A lone tyrosine sits among the strands of this binding site, which combines a sheet of mixed polarity with a largely hydrophobic helix. The target is a general stress protein with an FMN-binding split barrel domain, from the Terrabacteria group.

Target sequence: MTVANHQTAHQEAVETVRKLIKGIEIAMLTTVTKEGLVSRPMKTQEVEFDGDLWFLTKEETDKYSQLKDHPHVNVSYVGDSYVSVRGTAEVVNDREKIKQFWNAAYAKFLHTTSDDPNLVLIKVKAEAAEYWETGNLVKVIKRMFSQLTGKETEAELNKTVKF

Starting design, a helical minibinder of 85 residues: GDDDDDDFSDEEYELLFDANKMLQIAFFAAYKEGGGLSEDEIAKKALDFALENVDDEEMRKMLKKVFENDHDSWSELYELLIDAQ

Computed backbone of the complex, before any changes:
């Protein structure tokens, strides 16, 4: 049954990434602009990853307005290992969901209060992830760069899942 | 707003994402090794490390472009990582 196999593979991908990002409180969101890529740190949600990533943030200067034209994004997690998630993002203006996400950590991170009208959610639907498990990050980076230049034939150090 | 100079090809965006991934990992590695360095010093070490390990001129161009556009975000990341310790 092809449908049942897709559900199982999807659930395994979600569980894999959930374990890798558990406890990591800050992620880097990278978005596309006319000038190239722009990244910023984002406070991670406490709700377990289920295939969608949610980021509560302030949109005071229209910095996410380009998501309508360029929704492809990357989300990176930096902990004991490195995790890179690619997906598509949208701005979600849902005041009830914003209140459900709100806690004291967001007050500290965003320097504001829960009723700030500039608060929005960024929803990222995960499409694929790459990850490099624990080890010497310097060796991982050197091998990654060498693989991109074609200088080494060693096995890949990253693993890839699709959602 | 359509500007003539704002278009990257799909292939160029893929290279930018690859360059960004490399720099973020290099930045983390420099942070782990560079105790006592300022945020700007860590950022420069990350770029230098990436450039030392990449010979392809198009990728080197993309690494510099990502660094110039985005290195301040890595300083924000460092402040948050330091506070979490």
């Amino acid at each position: 049954m092809t449908v049942a196999n897709h559900q199982t593979a999807h659930q395994e991908a979600v569980e894999t990434v959930r374990k890798l990002i558990k406890g990591i409180e800050i992620a880097m969101l990278t978005t596309v602009t006319k000038e190239g890529l722009v990244s910023r740190p984002m406070k991670t949600q406490e709700v377990e990853f289920d295939g969608d990533l949610w980021f509560l943030t302030k949109e005071e200067t229209d910095k996410y307005s380009q998501l309508k034209d360029h929704p492809h994004v990357n989300v990176s997690y930096v902990g004991d290992s490195y995790v890179s998630v690619r997906g598509t993002a949208e701005v979600v203006n849902d005041r009830e969901k914003i209140k459900q996400f709100w806690n004291a950590a967001y007050a500290k991170f965003l320097h504001t209060t829960s009723d700030d009208p500039n608060l929005v959610l960024i929803k990222v639907k995960a499409e694929a992830a790459e990850y490099w498990e624990t080890g010497n990050l310097v060796k991982v980076i050197k091998r990654m760069f060498s693989q991109l230049t074609g200088k080494e034939t060693e096995a890949e150090l990253n693993k890839t899942v699709k959602f | 707003g359509d500007d003539d100079d704002d278009d990257f090809s799909d292939e160029e965006y893929e290279l930018l994402f690859d360059a960004n991934k490399m720099l973020q990992i290099a930045f983390f590695a420099a942070y782990k090794e560079g105790g006592g360095l300022s945020e700007d010093e860590i950022a420069k070490k990350a770029l230098d490390f990436a450039l030392e390990n990449v010979d392809d001129e198009e990728m080197r161009k993309m690494l510099k472009k990502v660094f110039e556009n985005d290195h301040d975000s890595w300083s924000e990341l460092y402040e948050l990582l330091i506070d979490a310790q």

The structures and outcomes below are computed predictions, plausible but unverified by measurement. Each candidate swaps binder residues in the reference, the best design so far.

## Candidate 1

The model says Asn20→Thr weakens the interface. In binder helix 2, Asn20 hydrogen-bonds to target Thr30 and Ser39 and rests against Leu37. Threonine only grazes them, probably because it is too short.

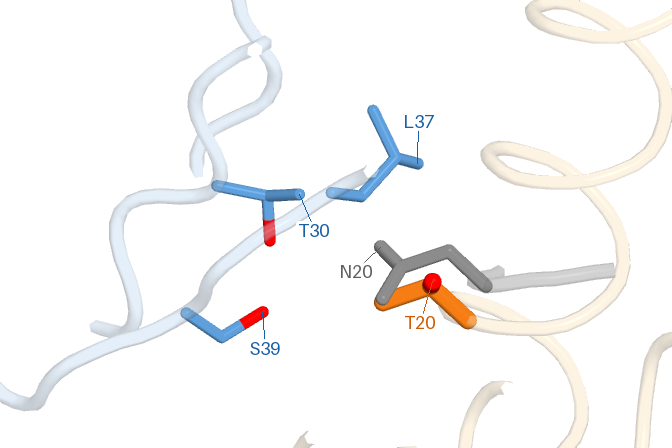
Asn20→Thr, with the old side chain gray, the new one orange, and target Thr30, Leu37 and Ser39 blue. These views use one predicted model apiece and draw its polar contacts as dashes; a bond that most other predictions lack is treated as absent in the text.

## Candidate 2

With Asp70→Asn, the binder is predicted to bind more avidly. This helix 4 position still touches target Val38 and Ser39, but trades a hydrogen bond to the Ser39 side chain for one to the Leu37 backbone. An amide can both donate and accept hydrogen bonds, which likely suits exposed backbone. This becomes the reference.

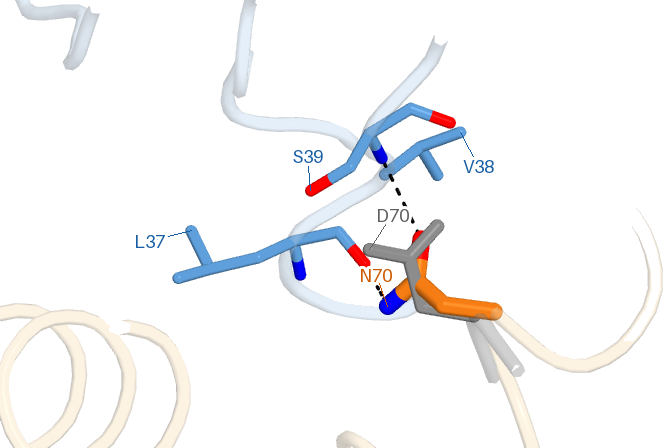
Asp70→Asn beside target Leu37, Val38 and Ser39.

## Candidate 3

Predicted affinity after Asn20→His is reduced. Histidine keeps the hydrogen bond to target Ser39 and touches Leu37, but no longer bonds to Thr30. Its ring may fit less well than the compact amide.

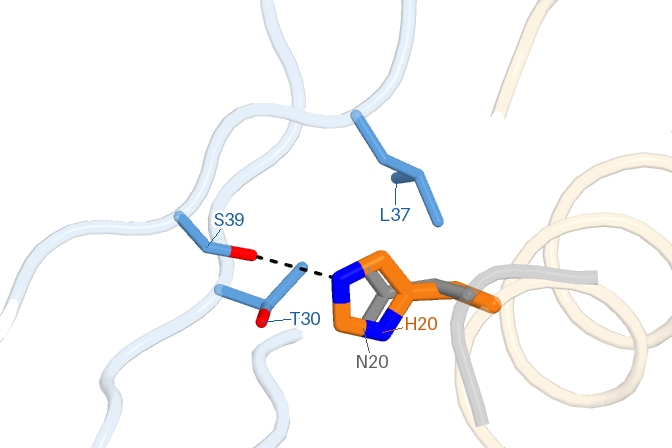
Asn20→His beside target Thr30, Leu37 and Ser39.

## Candidate 4

In the model, Gln24→Met strengthens the interface. This helix 2 position gives up hydrogen bonds to target Ser76 and Tyr82 and lies against Met28 and Tyr82, while binder Asn20 loses its bond to target Ser39. Nonpolar packing apparently outweighs these losses, and the swap is kept.

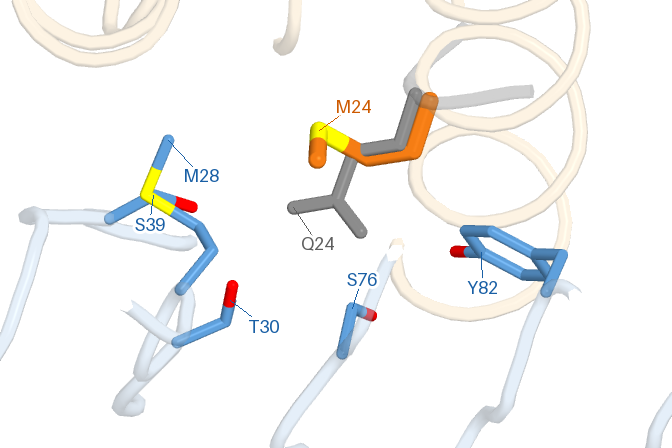
Gln24→Met among target Met28, Ser76 and Tyr82.

## Candidate 5

With Tyr13→Asp + Phe28→His, binding is expected to be far weaker. In helix 2, Asp13 loses the tyrosine's contact with target Val32 and its bond to the Thr33 backbone. Binder His28 retains target Val78 but not Tyr82. Either loss could be responsible.

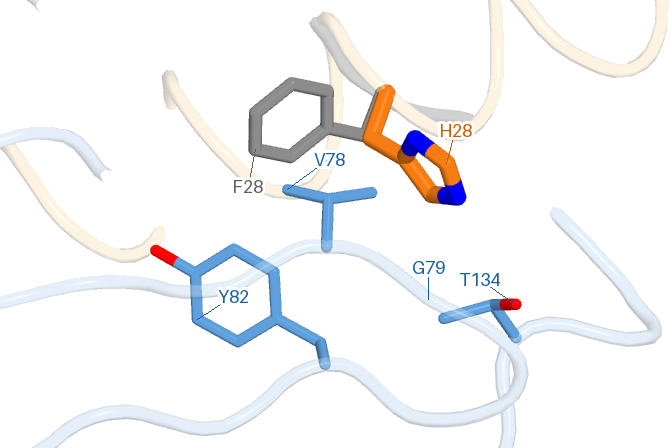
Phe28→His near target Val78 and Tyr82.

## Candidate 6

Computed affinity after Ile25→Tyr + Phe28→Val + Ala50→Arg + Ser73→Asn is greatly reduced. Binder positions 25, 28 and 50 lose target Met144, Tyr82 and Phe145, respectively, while position 73 keeps its bond to the target's Ser39 backbone. The pose also shifts, making the cause harder to assign.

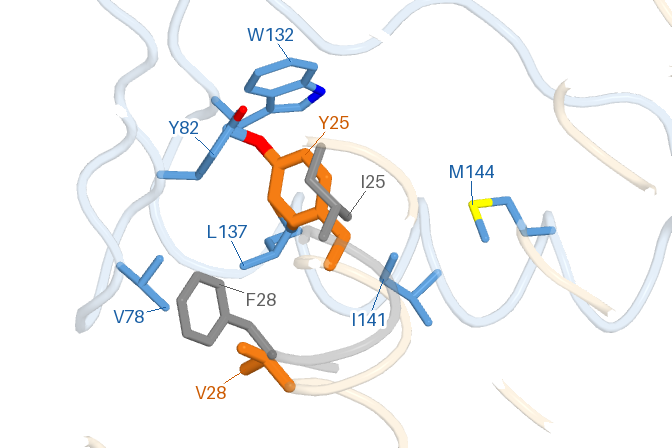
Ile25→Tyr + Phe28→Val near target Val78, Tyr82, Trp132 and Met144.

## Candidate 7

The model finds a weaker interface with Leu16→Ile + Lys21→Glu + Lys65→Tyr + Asn70→Gln. The charge reversal at position 21 moves its salt bridge from target Glu130 to Arg86, and the binder shifts. Its Tyr65 and Gln70 lack the former bonds to target backbone, a plausible cost, while its Ile16 still meets target Leu37.

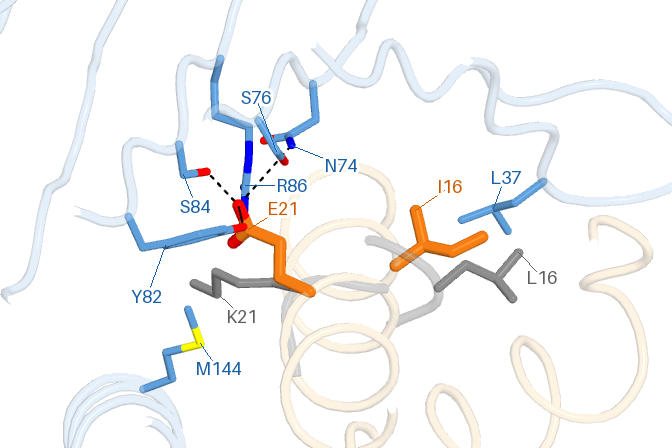
Lys21→Glu + Leu16→Ile near target Leu37, Tyr82, Ser84 and Arg86.

## Candidate 8

With Asp6→Lys + Lys21→Ile + Met22→Ile + Ala50→Ile, the binder is predicted to bind much less avidly. The salt bridge to target Glu130 disappears, binder positions 6 and 50 disengage, and position 22 exchanges target Phe145 and Leu148 for Val140 and Ile141. No single swap can be blamed.

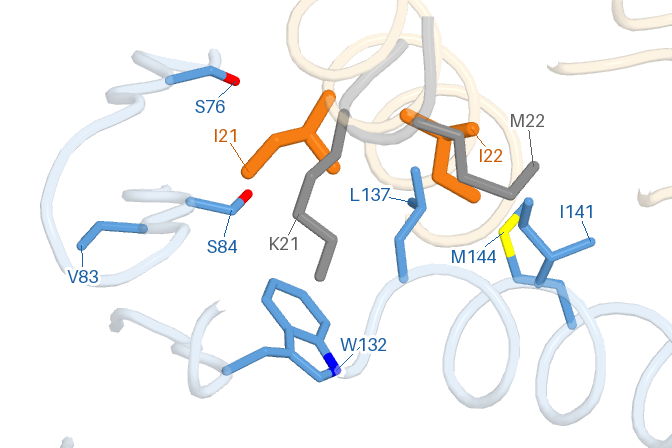
Lys21→Ile + Met22→Ile near target Ser76, Val83, Ile141 and Met144, with the old binder laid onto the new pose.

## Candidate 9

Modelled affinity after Ala29→Gln + Asn70→Leu falls sharply. Position 29 still touches target Leu137, but leucine cannot make the amide's bonds to the target backbone at Leu37 and Ser39. That loss is the likelier cause, although the swaps are not tested separately.

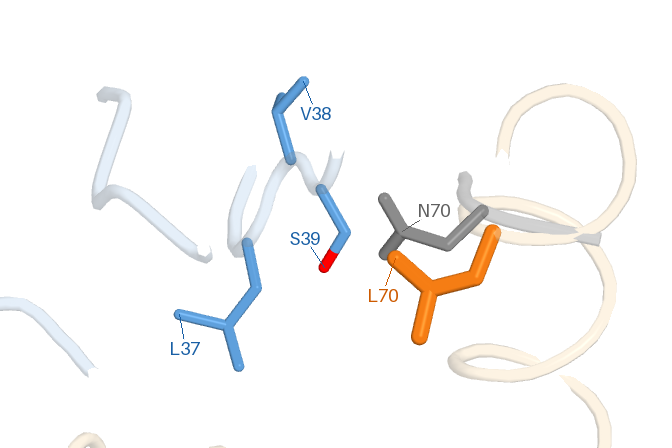
Asn70→Leu beside target Leu37, Val38 and Ser39.

## Candidate 10

According to the model, Ile25→Leu + Ala50→Val weakens the interface. Binder Leu25 loses target Trp132 and Ile141, and position 50, in helix 3, loses target Phe145. Both swaps remain hydrophobic, which suggests that shape matters too.

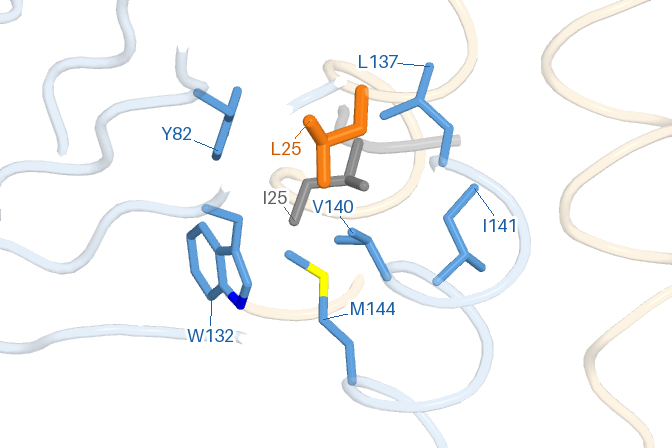
Ile25→Leu among target Tyr82, Trp132, Ile141 and Met144.

## Candidate 11

With Phe17→Trp + Met22→Gly + Ile25→Met + Leu77→Phe, tighter binding is expected. Binder Trp17 adds target Thr30, and the flexible methionine adds target Leu137 and Val140. In helix 4, Phe77 spreads beyond target Met28 onto Ile26, Ala27, Pro41 and Val78. Together these gains seem to outweigh the packing lost with glycine, and all four swaps enter the reference.

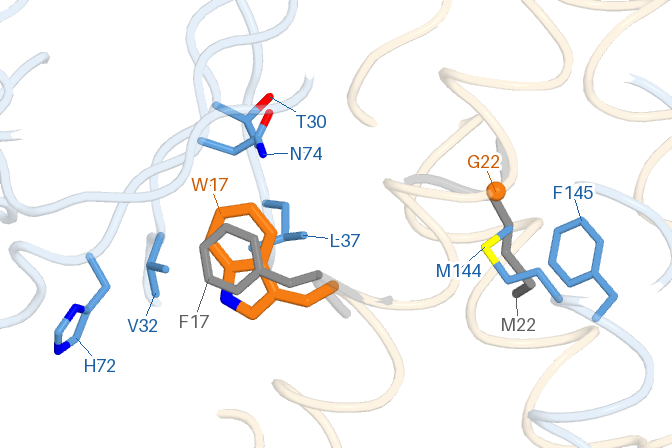
Phe17→Trp + Met22→Gly near target Thr30, Val32, Leu37, Met144 and Phe145.

## Candidate 12

Predicted affinity after Phe49→His + Asn69→Tyr is lower. In helix 3, Phe49 covers target Val138, Ile141 and Lys142, whereas the more polar histidine makes no lasting contact. Binder Tyr69 touches target Glu35 without the former backbone hydrogen bond. Both changes may contribute.

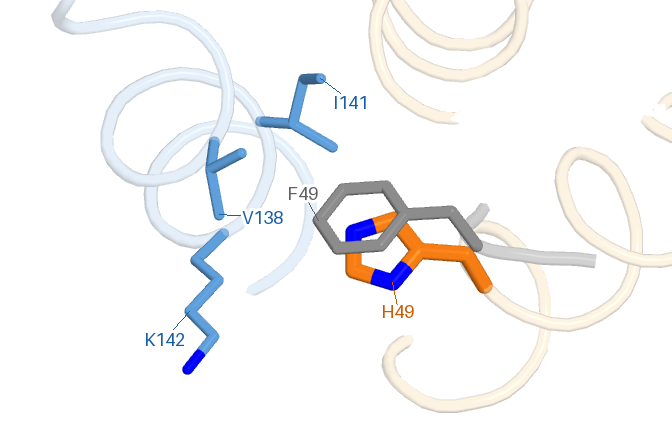
Phe49→His near target Val138, Ile141 and Lys142.

## Candidate 13

The model says Phe8→Tyr + Phe28→Ala strengthens the interface. Tyr8, in a binder loop, meets target Glu35 and Gly36 as before. The alanine retains target Val78 and Tyr82 but loses Ser81 and Leu137, so the contacts do not explain the gain. Both swaps are carried forward.

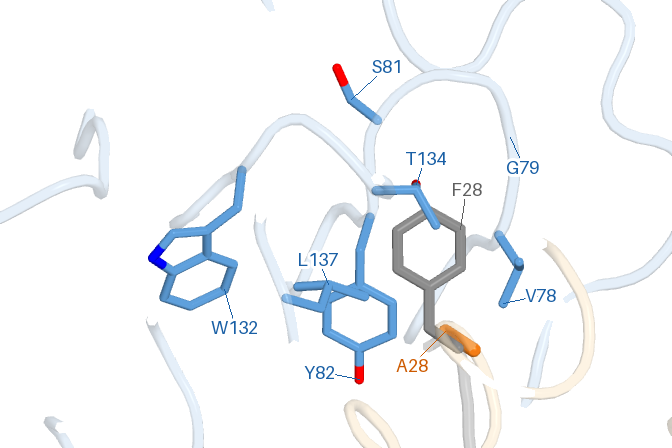
Phe28→Ala near target Val78, Ser81, Tyr82 and Leu137.

## Candidate 14

With Ala28→Gln + Tyr31→Asn, the binder is predicted to hold less firmly. Glutamine keeps the alanine's partners, but binder Asn31 loses target Val78, and binder Met24 loses target Tyr82. Polar amides may be a poor match for this nonpolar patch.

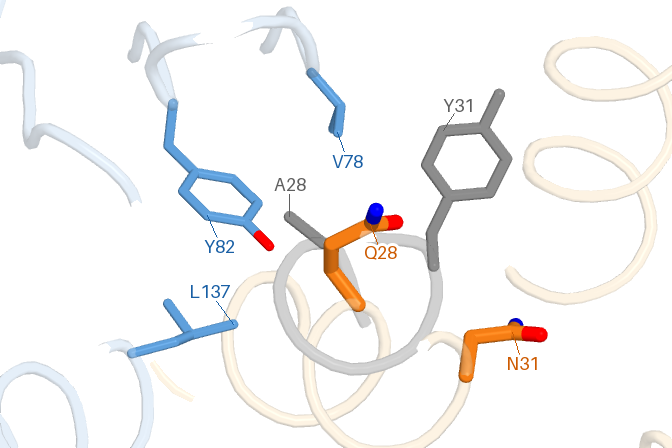
Ala28→Gln + Tyr31→Asn near target Val78, Tyr82 and Leu137.

## Candidate 15

Computed affinity after Gly22→Tyr is about the same. Tyrosine lies against target Met144, Phe145 and Leu148, on a helix that glycine scarcely reaches, but binder Leu63 loses target Phe145. The changes may cancel, and the reference keeps glycine.

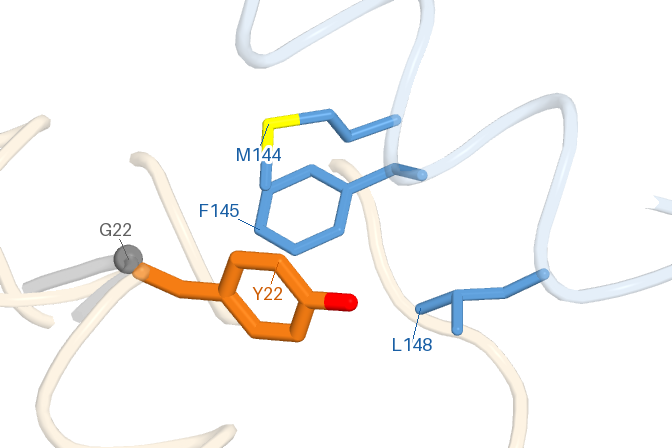
Gly22→Tyr beside target Met144, Phe145 and Leu148.

## Candidate 16

In the model, Tyr8→Leu leaves the interface about as strong as before. Leucine only brushes target Lys34, Glu35 and Gly36, suggesting that the ring's closer contact with this loop contributes little. The reference stands.

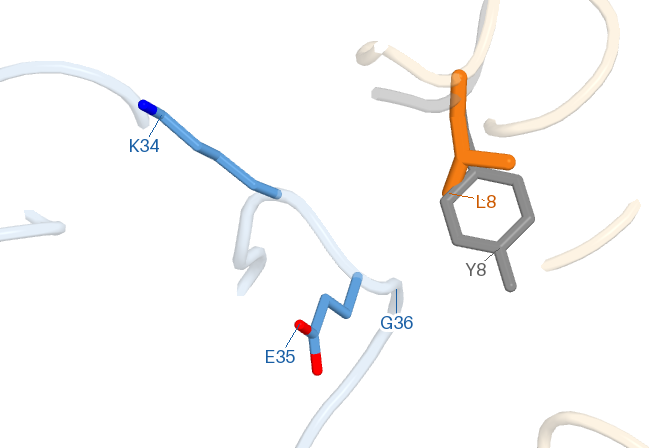
Tyr8→Leu beside target Lys34, Glu35 and Gly36.

## What the target wants

Candidate 13 is the best overall, predicted to be far better than the start, with a confidently modelled interface. It carries Phe8→Tyr + Phe17→Trp + Met22→Gly + Gln24→Met + Ile25→Met + Phe28→Ala + Asp70→Asn + Leu77→Phe.

Final sequence: GDDDDDDYSDEEYELLWDANKGLMMAFAAAYKEGGGLSEDEIAKKALDFALENVDDEEMRKMLKKVFENNHDSWSEFYELLIDAQ

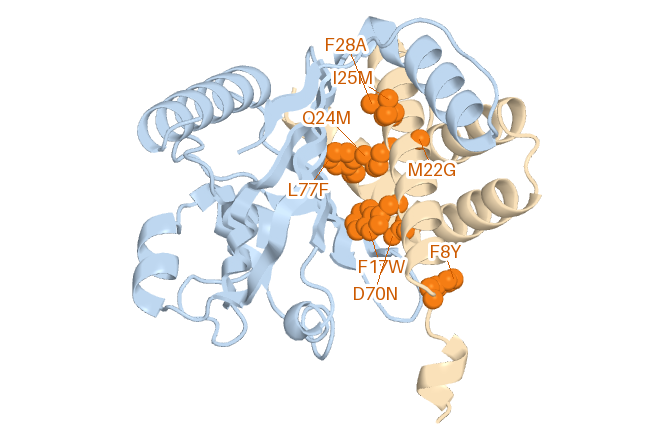
The final complex, with the target pale blue, the binder pale orange and side chains that differ from the start as orange spheres.

The predictions favor broad hydrophobic coverage: aromatics at binder positions 17 and 77 on the target's strands, methionines at 24 and 25 around target Tyr82, and phenylalanine at 49 on the target's helix. Among polar binder residues, they favor Asn70 against the target backbone at Leu37 and Ser39, asparagine at position 20, and Lys21 opposite target Glu130. Of these preferences, only those at 20, 24 and 70 rest on single swaps.

Alanine suffices at binder positions 28 and 50, while 8 and 22 tolerate some variety. The predictions disfavor combinations that enlarge position 50, replace the aromatics at 13, 31 or 49 with smaller polar residues, or give up the salt bridge at 21 or the backbone hydrogen bonds at 70.